The target was V-type ATP synthase subunit F from Clostridium thermarum.

Target sequence: MKTFLISDNVDTYVGLRIAGINGIVLHNKDEIEFIMDKLIQDKELGIIILTEKAAAVVQDKLREIKLRSTLPLIVEIPDRHGSYKGKDAMLNYIKDSIGLKI

Starting minibinder sequence: DSSFEIEERYGALVKAILSADSPRSARALLEFAAEQMKKNGKVKELKELLEYMLEQVKEALEEDPDNPDVARRARKLLKVLEEVLEEVEEEES

The predicted pose of the binder on its target:
Amino acid sequence: MKTFLISDNVDTYVGLRIAGINGIVLHNKDEIEFIMDKLIQDKELGIIILTEKAAAVVQDKLREIKLRSTLPLIVEIPDRHGSYKGKDAMLNYIKDSIGLKI
Amino acid sequence: DSSFEIEERYGALVKAILSADSPRSARALLEFAAEQMKKNGKVKELKELLEYMLEQVKEALEEDPDNPDVARRARKLLKVLEEVLEEVEEEES
């Protein structure tokens, strides 16, 4: 099973590459949709990860894929004003993310 | 402190796993990342990553226990993380 990231920013791309996750940095709708169309044709692809900003420009396409109830699974990384600040930043991010997905 | 190092190196991955919209999606991504880290000889880092995520979810649950839907999702995530950690520890023994 393969995983692929579509990121709006280099920092997320680099961060996930550390875990062996391939990806691309894209900003515009047409390029993101083109890549998504190629990815959904790959029967070995199990997961597409998108940053929230990348997902925002292709919401209709994501909705279509989610409605099919088949692979790939869609994972969006929330960007609630970028990163939280301070020593509890990750904890606060996690709490908001868990609460948002209810 | 290992939690600072995990956050610095793996923060994007942690955010992706813990923000997935379902426990199924979180598990699928976690299992993929775990497989990649094991292939790259990073089993010790994988164990530290799992322990870090367990602690973060437990702290989040303890600080906001009153919402039953949040608690339910957090407990499902804990179960996923605990199961994968047990698999990693069995492979080490």
């Amino acid at each position: 099973m393969k995983t692929f990231l579509i990121s709006d920013n280099v920092d997320t791309y680099v961060g996930l590459r550390i875990a062996g996750i391939n990806g691309i940095v894209l900003h515009n709708k047409d390029e993101i949709e083109f890549i998504m169309d190629k990815l959904i044709q790959d029967k070995e692809l199990g997961i597409i990860i998108l940053t929230e900003k990348a997902a925002a420009v292709v919401q209709d396409k994501l909705r279509e894929i989610k409605l099919r109830s088949t692979l790939p699974l869609i994972v969006e990384i929330p960007d609630r004003h970028g990163s939280y600040k301070g020593k509890d930043a990750m904890l606060n991010y996690i709490k908001d993310s868990i609460g948002l997905k209810i | 402190d290992s939690s600072f190092e995990i956050e610095e190196r793996y923060g994007a991955l942690v955010k992706a796993i813990l923000s997935a919209d379902s426990p199924r999606s979180a598990r699928a991504l976690l299992e993929f990342a775990a497989e990649q880290m094991k292939k790259n000889g990073k089993v010790k880092e994988l164990k530290e990553l799992l322990e870090y995520m367990l602690e973060q979810v437990k702290e989040a649950l303890e600080e906001d226990p009153d919402n039953p839907d949040v608690a339910r999702r957090a407990r499902k995530l804990l179960k996923v993380l605990e199961e994968v950690l047990e698999e990693v520890e069995e492979e080490e023994s």

All structures and changes in binding described here were predicted computationally, and none was measured.

The first variant, F32->S in helix 2 of the binder, was predicted to improve binding. The phenylalanine had rested against target M1, K2, T3 and I21, whereas the serine formed a hydrogen bond to T3. This suggested that the site suited a small polar partner better than an aromatic ring, although contacts elsewhere also shifted. The variant became the template.

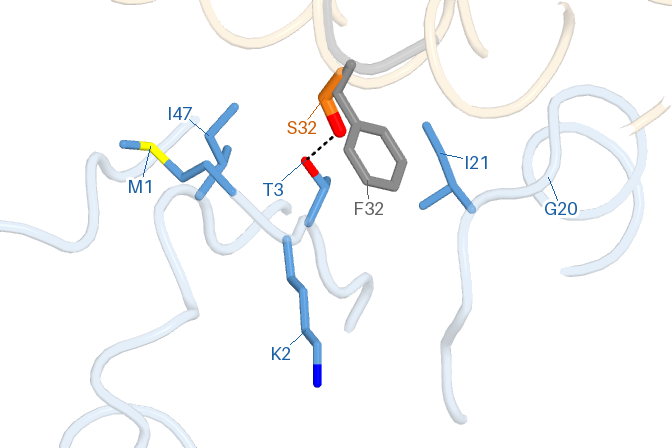
F32->S beside target M1, K2, T3 and I21, with the old side chain in gray, the new one in orange and target residues in blue. Each close-up shows one of several predicted models, with close polar atoms joined by dashes; a bond that most other predictions lack is treated as absent in the text.

V70->T, in helix 4, left predicted binding essentially unchanged. Threonine, similar in shape to valine, kept the contacts with target I98 and G99 and added a hydrogen bond to the G99 backbone. That bond brought no evident benefit, and the mutation was not kept.

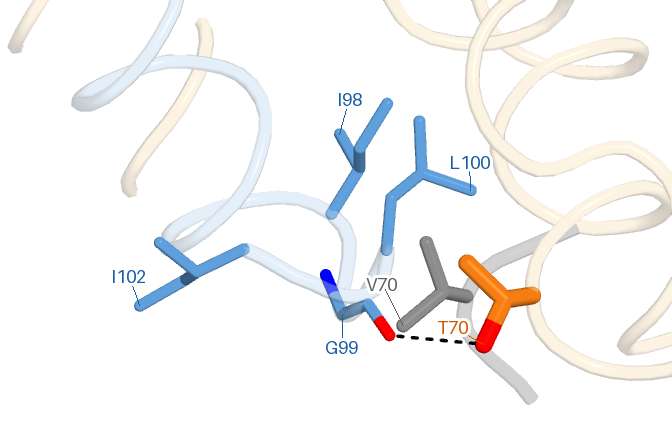
V70->T near target I98, G99 and L100.

The pair L29->I + E63->Q was predicted to impair binding and was discarded. In helix 2, the isoleucine retained leucine's contacts with target I47 and I49 and also reached V75. In helix 3, glutamine reduced a salt bridge with target K95 to a neutral hydrogen bond. The lost charge pairing may have outweighed the added packing, but the two effects were not separated.

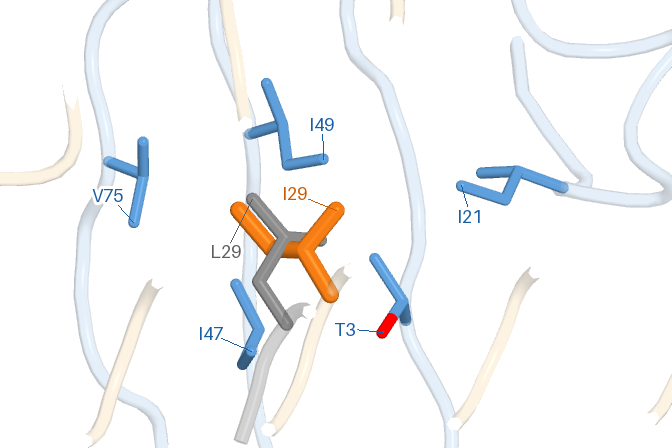
L29->I beside target I47, I49 and V75.

R9->V + S32->D was predicted to impair binding severely, and the template stayed as it was. Binder R9, in helix 1, had only grazed target G15 and I18, while S32 had supplied the hydrogen bond to T3. The variant could not be placed reliably on the target, so there were no new contacts to show which mutation was responsible.

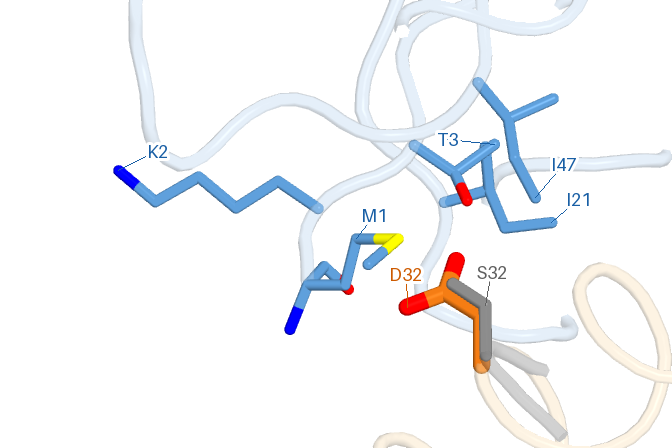
S32->D near target K2 and T3, with the variant laid onto the template's pose.

Predicted binding held steady with E63->K + A74->V, which was not adopted. Reversing the charge at binder position 63 replaced the salt bridge to target K95 with one to D88 and added contact with L91, so a new partner may have compensated for the old. In helix 4, alanine had lain against target I98, but the larger valine only skimmed I94 and I98.

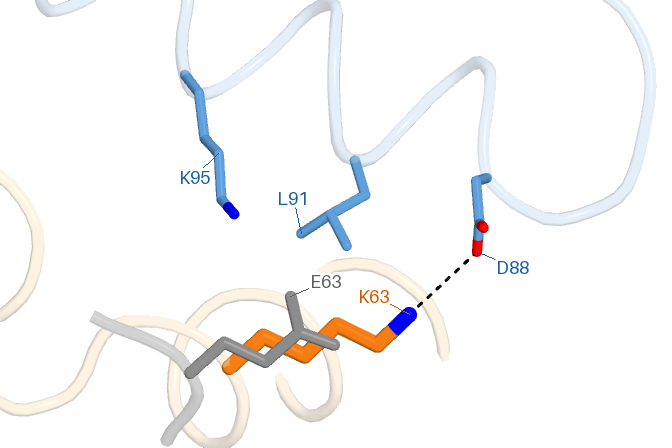
E63->K among target D88, L91 and K95.

A28->I + S32->D, both in helix 2, was predicted to improve binding. Alanine had contacted target I47, and the longer isoleucine extended this to M1 and G46. The aspartate lay against target K2 and hydrogen bonded to both the side chain and backbone of T3, a natural role for a carboxylate. Neither mutation could be credited alone, but the fit of D32 here cast suspicion on R9->V in the earlier pairing. This variant became the template.

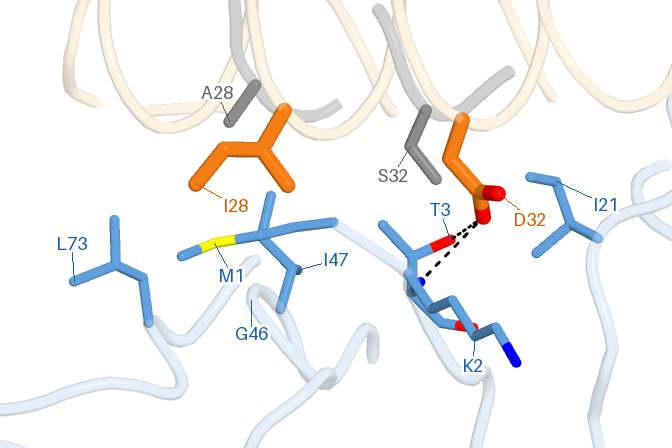
A28->I + S32->D beside target M1, K2, T3, G46 and I47.

With K15->L + A33->S, the prediction was for impaired binding, and neither mutation was retained. The leucine, in helix 1, kept lysine's contacts with target M90 and Y93 and added R80 and I94, but nearby binder A12 and L13 lost their hold on target L16. The serine, in helix 2, remained as marginal to target A19 and I21 as alanine had been, though its hydroxyl may have suited those nonpolar neighbors poorly.

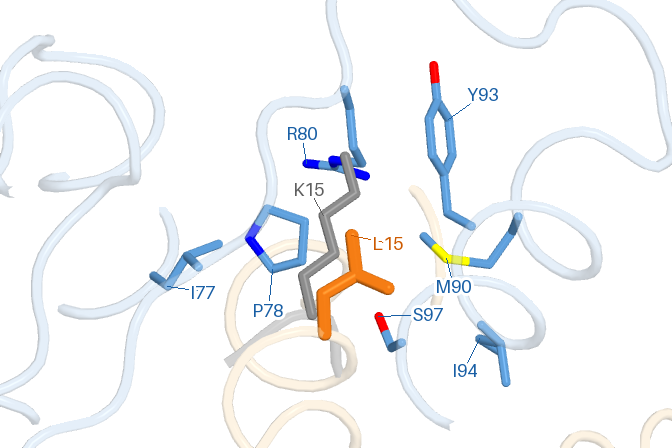
K15->L near target R80, M90, Y93 and I94.

L13->I + A74->R was predicted to impair binding greatly and was dropped. In the template, L13 of helix 1 met target L16, and A74 sat at the edge of target I98. No dependable complex emerged for the variant. Either branching close to the backbone at position 13 or a long charged side chain at position 74 could have disturbed the fit.

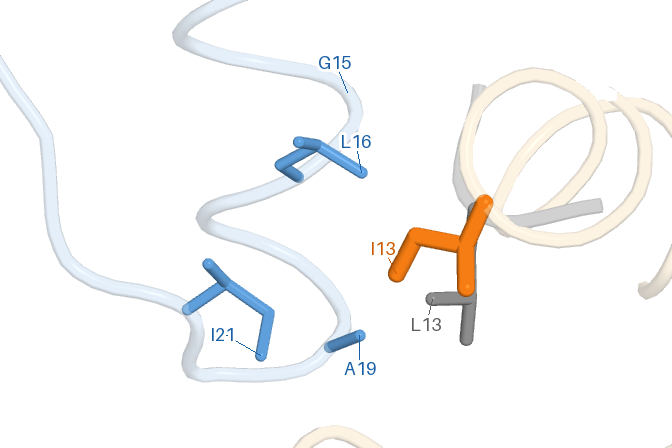
L13->I near target G15, L16 and A19, with the variant laid onto the template's pose.

Modelled binding was heavily impaired by I28->V + D32->N, leaving the template in place. Binder I28 had covered target M1, G46 and I47, and D32 had engaged K2 and T3, but the variant's position on the target was uncertain. Shortening one side chain and neutralizing the other were modest chemical changes, which suggested that this part of helix 2 had exacting requirements.

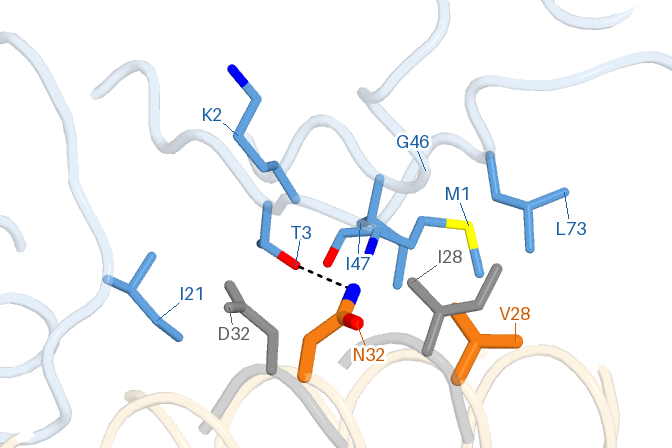
I28->V + D32->N near target M1, K2, T3 and I47.

K15->L on its own made no appreciable difference to predicted binding and was not kept. The leucine again added target R80 and I94 to the contacts with M90 and Y93, while binder A12 lost G15 and L16, perhaps an even trade. By comparison, the earlier impairment appeared to depend on A33->S, alone or in combination.

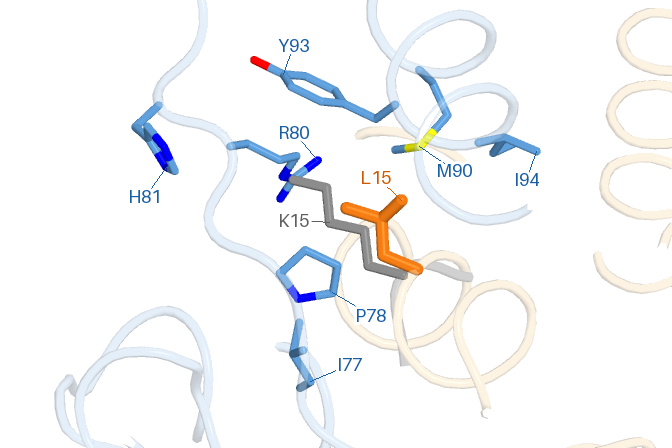
K15->L beside target R80, M90, Y93 and I94.

For L13->G + S25->L, a large impairment of binding was predicted, and the pair was rejected. Glycine removed the side chain that had met target L16 and may have destabilized helix 1. Leucine added bulk in helix 2, where serine already touched target L73. With no credible arrangement of the complex, the cause remained unresolved, although both variants that replaced binder L13 had now fared this way.

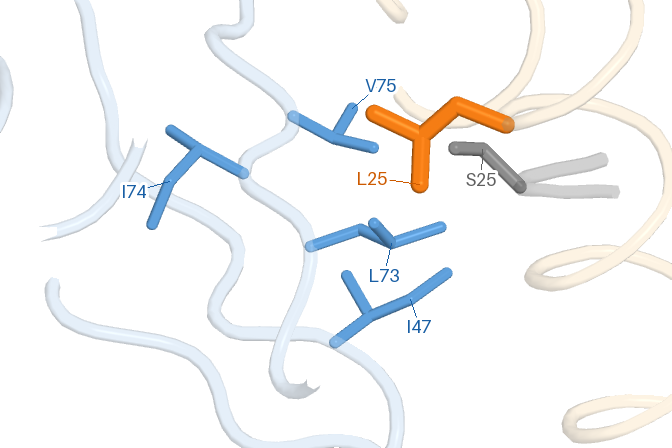
S25->L near target I47, L73 and V75, with the variant laid onto the template's pose.

Y10->L + Y52->R was predicted to impair binding sharply and was set aside. In helix 1, leucine preserved tyrosine's contacts with target I18 and A19. In helix 3, Y52 had leaned on target M90, but arginine only brushed M90 and K87. Exchanging an aromatic ring for a positive charge near a lysine was a plausible cost, as was the loss of contact between binder L13 and target L16.

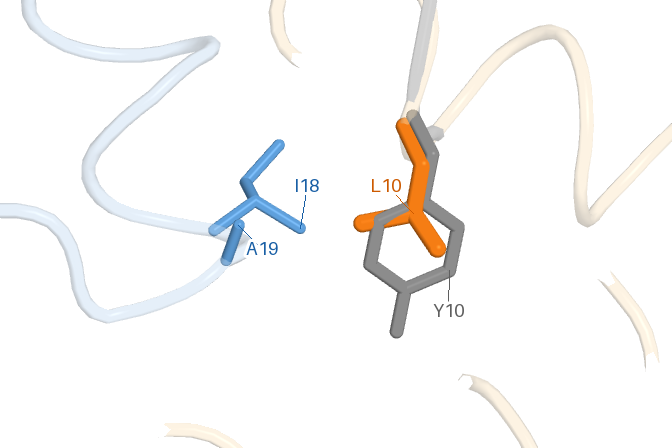
Y10->L beside target I18 and A19.

The combination K15->I + D32->V was also predicted to impair binding substantially and was not carried forward. Isoleucine kept lysine's contact with target Y93 but exchanged M90 for Y84. Valine touched target T3 and I21 but could not make the hydrogen bonds that aspartate had formed with T3. The result fitted a preference for polarity at binder position 32, although helix 1 also lost contacts.

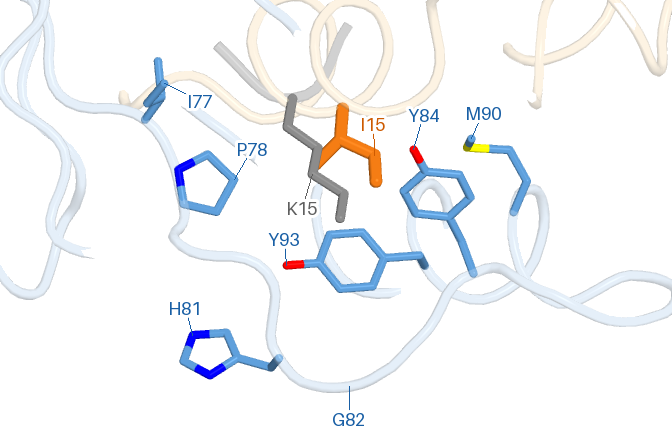
K15->I near target Y84, M90 and Y93.

L29->I + Q36->N, both in helix 2, was predicted to improve binding and became the template. Leucine had by then been contacting target T3, whereas isoleucine settled against the hydrophobic I47, I49 and V75. The shorter asparagine kept glutamine's contact with target G20 and hydrogen bonded to its backbone. Binder D32 also gained a salt bridge to target K2, although binder K39 came near the same positive charge. The gain could not be assigned to either mutation, but it made E63->Q the likelier liability in the earlier L29->I variant, which had a different template.

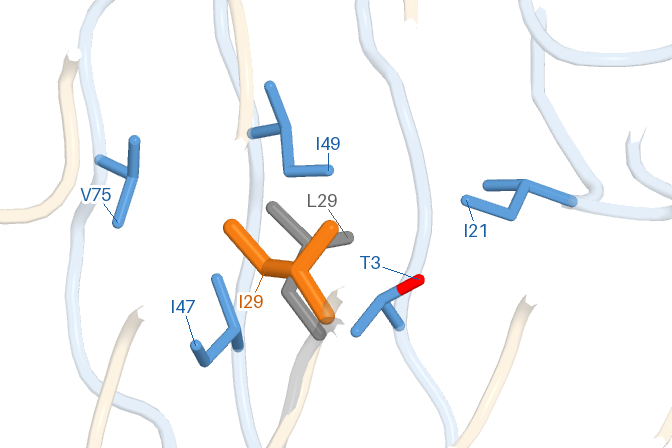
L29->I near target T3, I47, I49 and V75.

S25->A had little effect on predicted binding and was not retained. Both serine and alanine made only glancing contact with target I47, L73 and V75, suggesting that the hydroxyl contributed little at this point on helix 2.

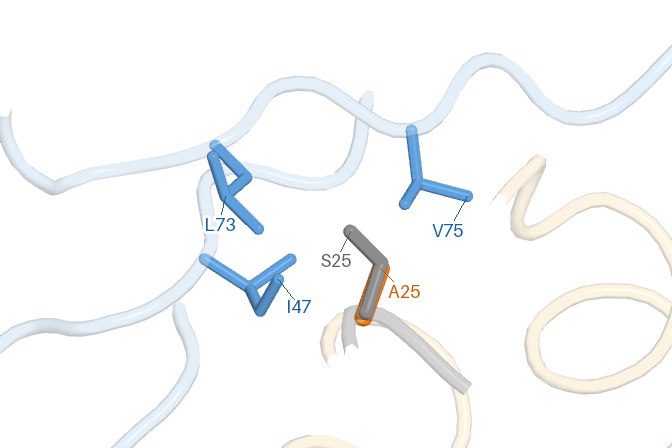
S25->A near target I47, L73 and V75.

Binding was predicted to be about the same with L18->F + V70->T, so the template stood. Binder L18, in helix 1, had spanned target Y93, I94 and S97, while the larger phenylalanine held only I94. Threonine reproduced valine's contacts with target I98, G99 and L100. The narrower contact at position 18 carried no evident penalty.

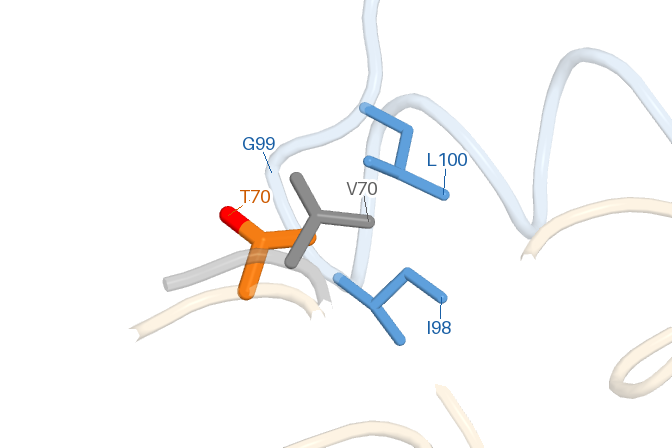
V70->T beside target I98, G99 and L100.

V70->T alone, on the same template, again left predicted binding about level and was not adopted. This time threonine kept target I98 but lost valine's contacts with G99 and L100. Its contacts beyond I98 had thus varied among variants with no matching change in outcome.

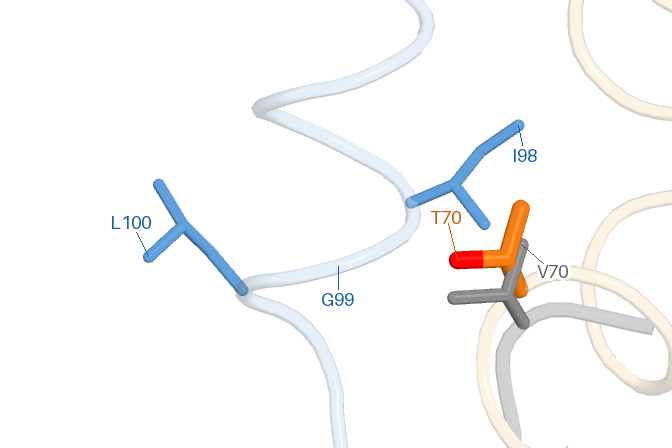
V70->T near target I98, G99 and L100.

R9->I + A60->M was predicted to impair binding markedly and was discarded. Isoleucine touched target I18, as arginine had. In helix 3, methionine turned alanine's slight contacts with target L91, I94 and K95 into firm ones, but binder V70 lost target G99 and R73 lost a hydrogen bond to the S97 backbone. The added bulk may have displaced the target's helix. Alternatively, removing R9 may have been costly, as both variants lacking it fared badly, though its contacts did not explain why.

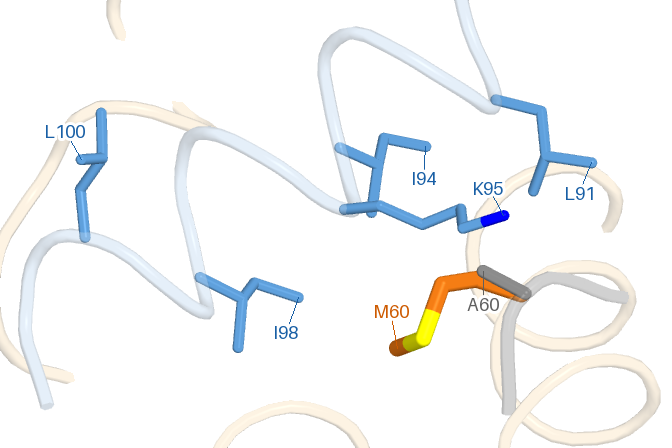
A60->M among target L91, I94, K95 and I98.

L18->M + E35->V produced no clear change in predicted binding and was not kept. Like phenylalanine, methionine retained only target I94 from leucine's contacts. In helix 2, glutamate had been at the fringe of target K2, and valine made no consistent contact. The salt bridge from binder D32 to K2 and the hydrogen bond from binder R73 to S97 both disappeared, suggesting that neither was essential.

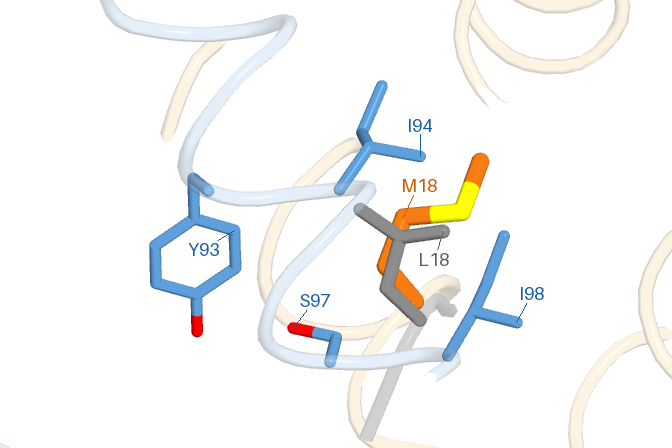
L18->M beside target Y93, I94 and S97.

The best design was therefore the template established by L29->I + Q36->N. It differed from the start by A28->I + L29->I + F32->D + Q36->N, all in helix 2, and was predicted to bind far better, with a confidently modelled interface.

Final sequence: DSSFEIEERYGALVKAILSADSPRSARIILEDAAENMKKNGKVKELKELLEYMLEQVKEALEEDPDNPDVARRARKLLKVLEEVLEEVEEEES

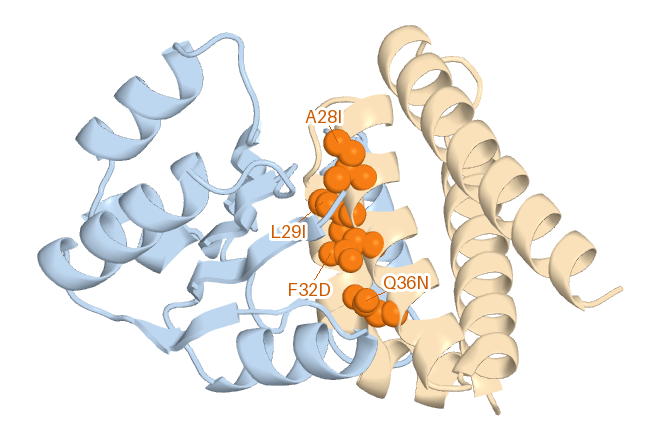
The final complex, with the target in pale blue, the binder in pale orange and side chains that differ from the start as orange spheres.

Overall, the predictions favored a helix 2 that combined hydrophobic packing with short polar side chains. Isoleucines at binder positions 28 and 29 covered target M1, I47, I49 and V75, aspartate at 32 hydrogen bonded to T3 beside K2, and asparagine at 36 reached the G20 backbone. Only the preference for serine over phenylalanine at 32 was isolated, and the final residues were supported in pairs.

Elsewhere, the predictions favored keeping nonpolar or aromatic contacts from binder L13 to target L16, Y10 to I18, Y52 to M90 and position 18 to I94, with valine or threonine at 70 against I98. A charged residue at 63, able to pair with target K95 or D88, also appeared preferable. They argued against hydrophobic residues at 32 and, less certainly because the mutations came in pairs, against replacing binder R9 or L13, shortening I28, neutralizing D32, making A33 polar or placing long side chains at 25, 60 or 74. Added contacts alone did not reliably improve predicted binding.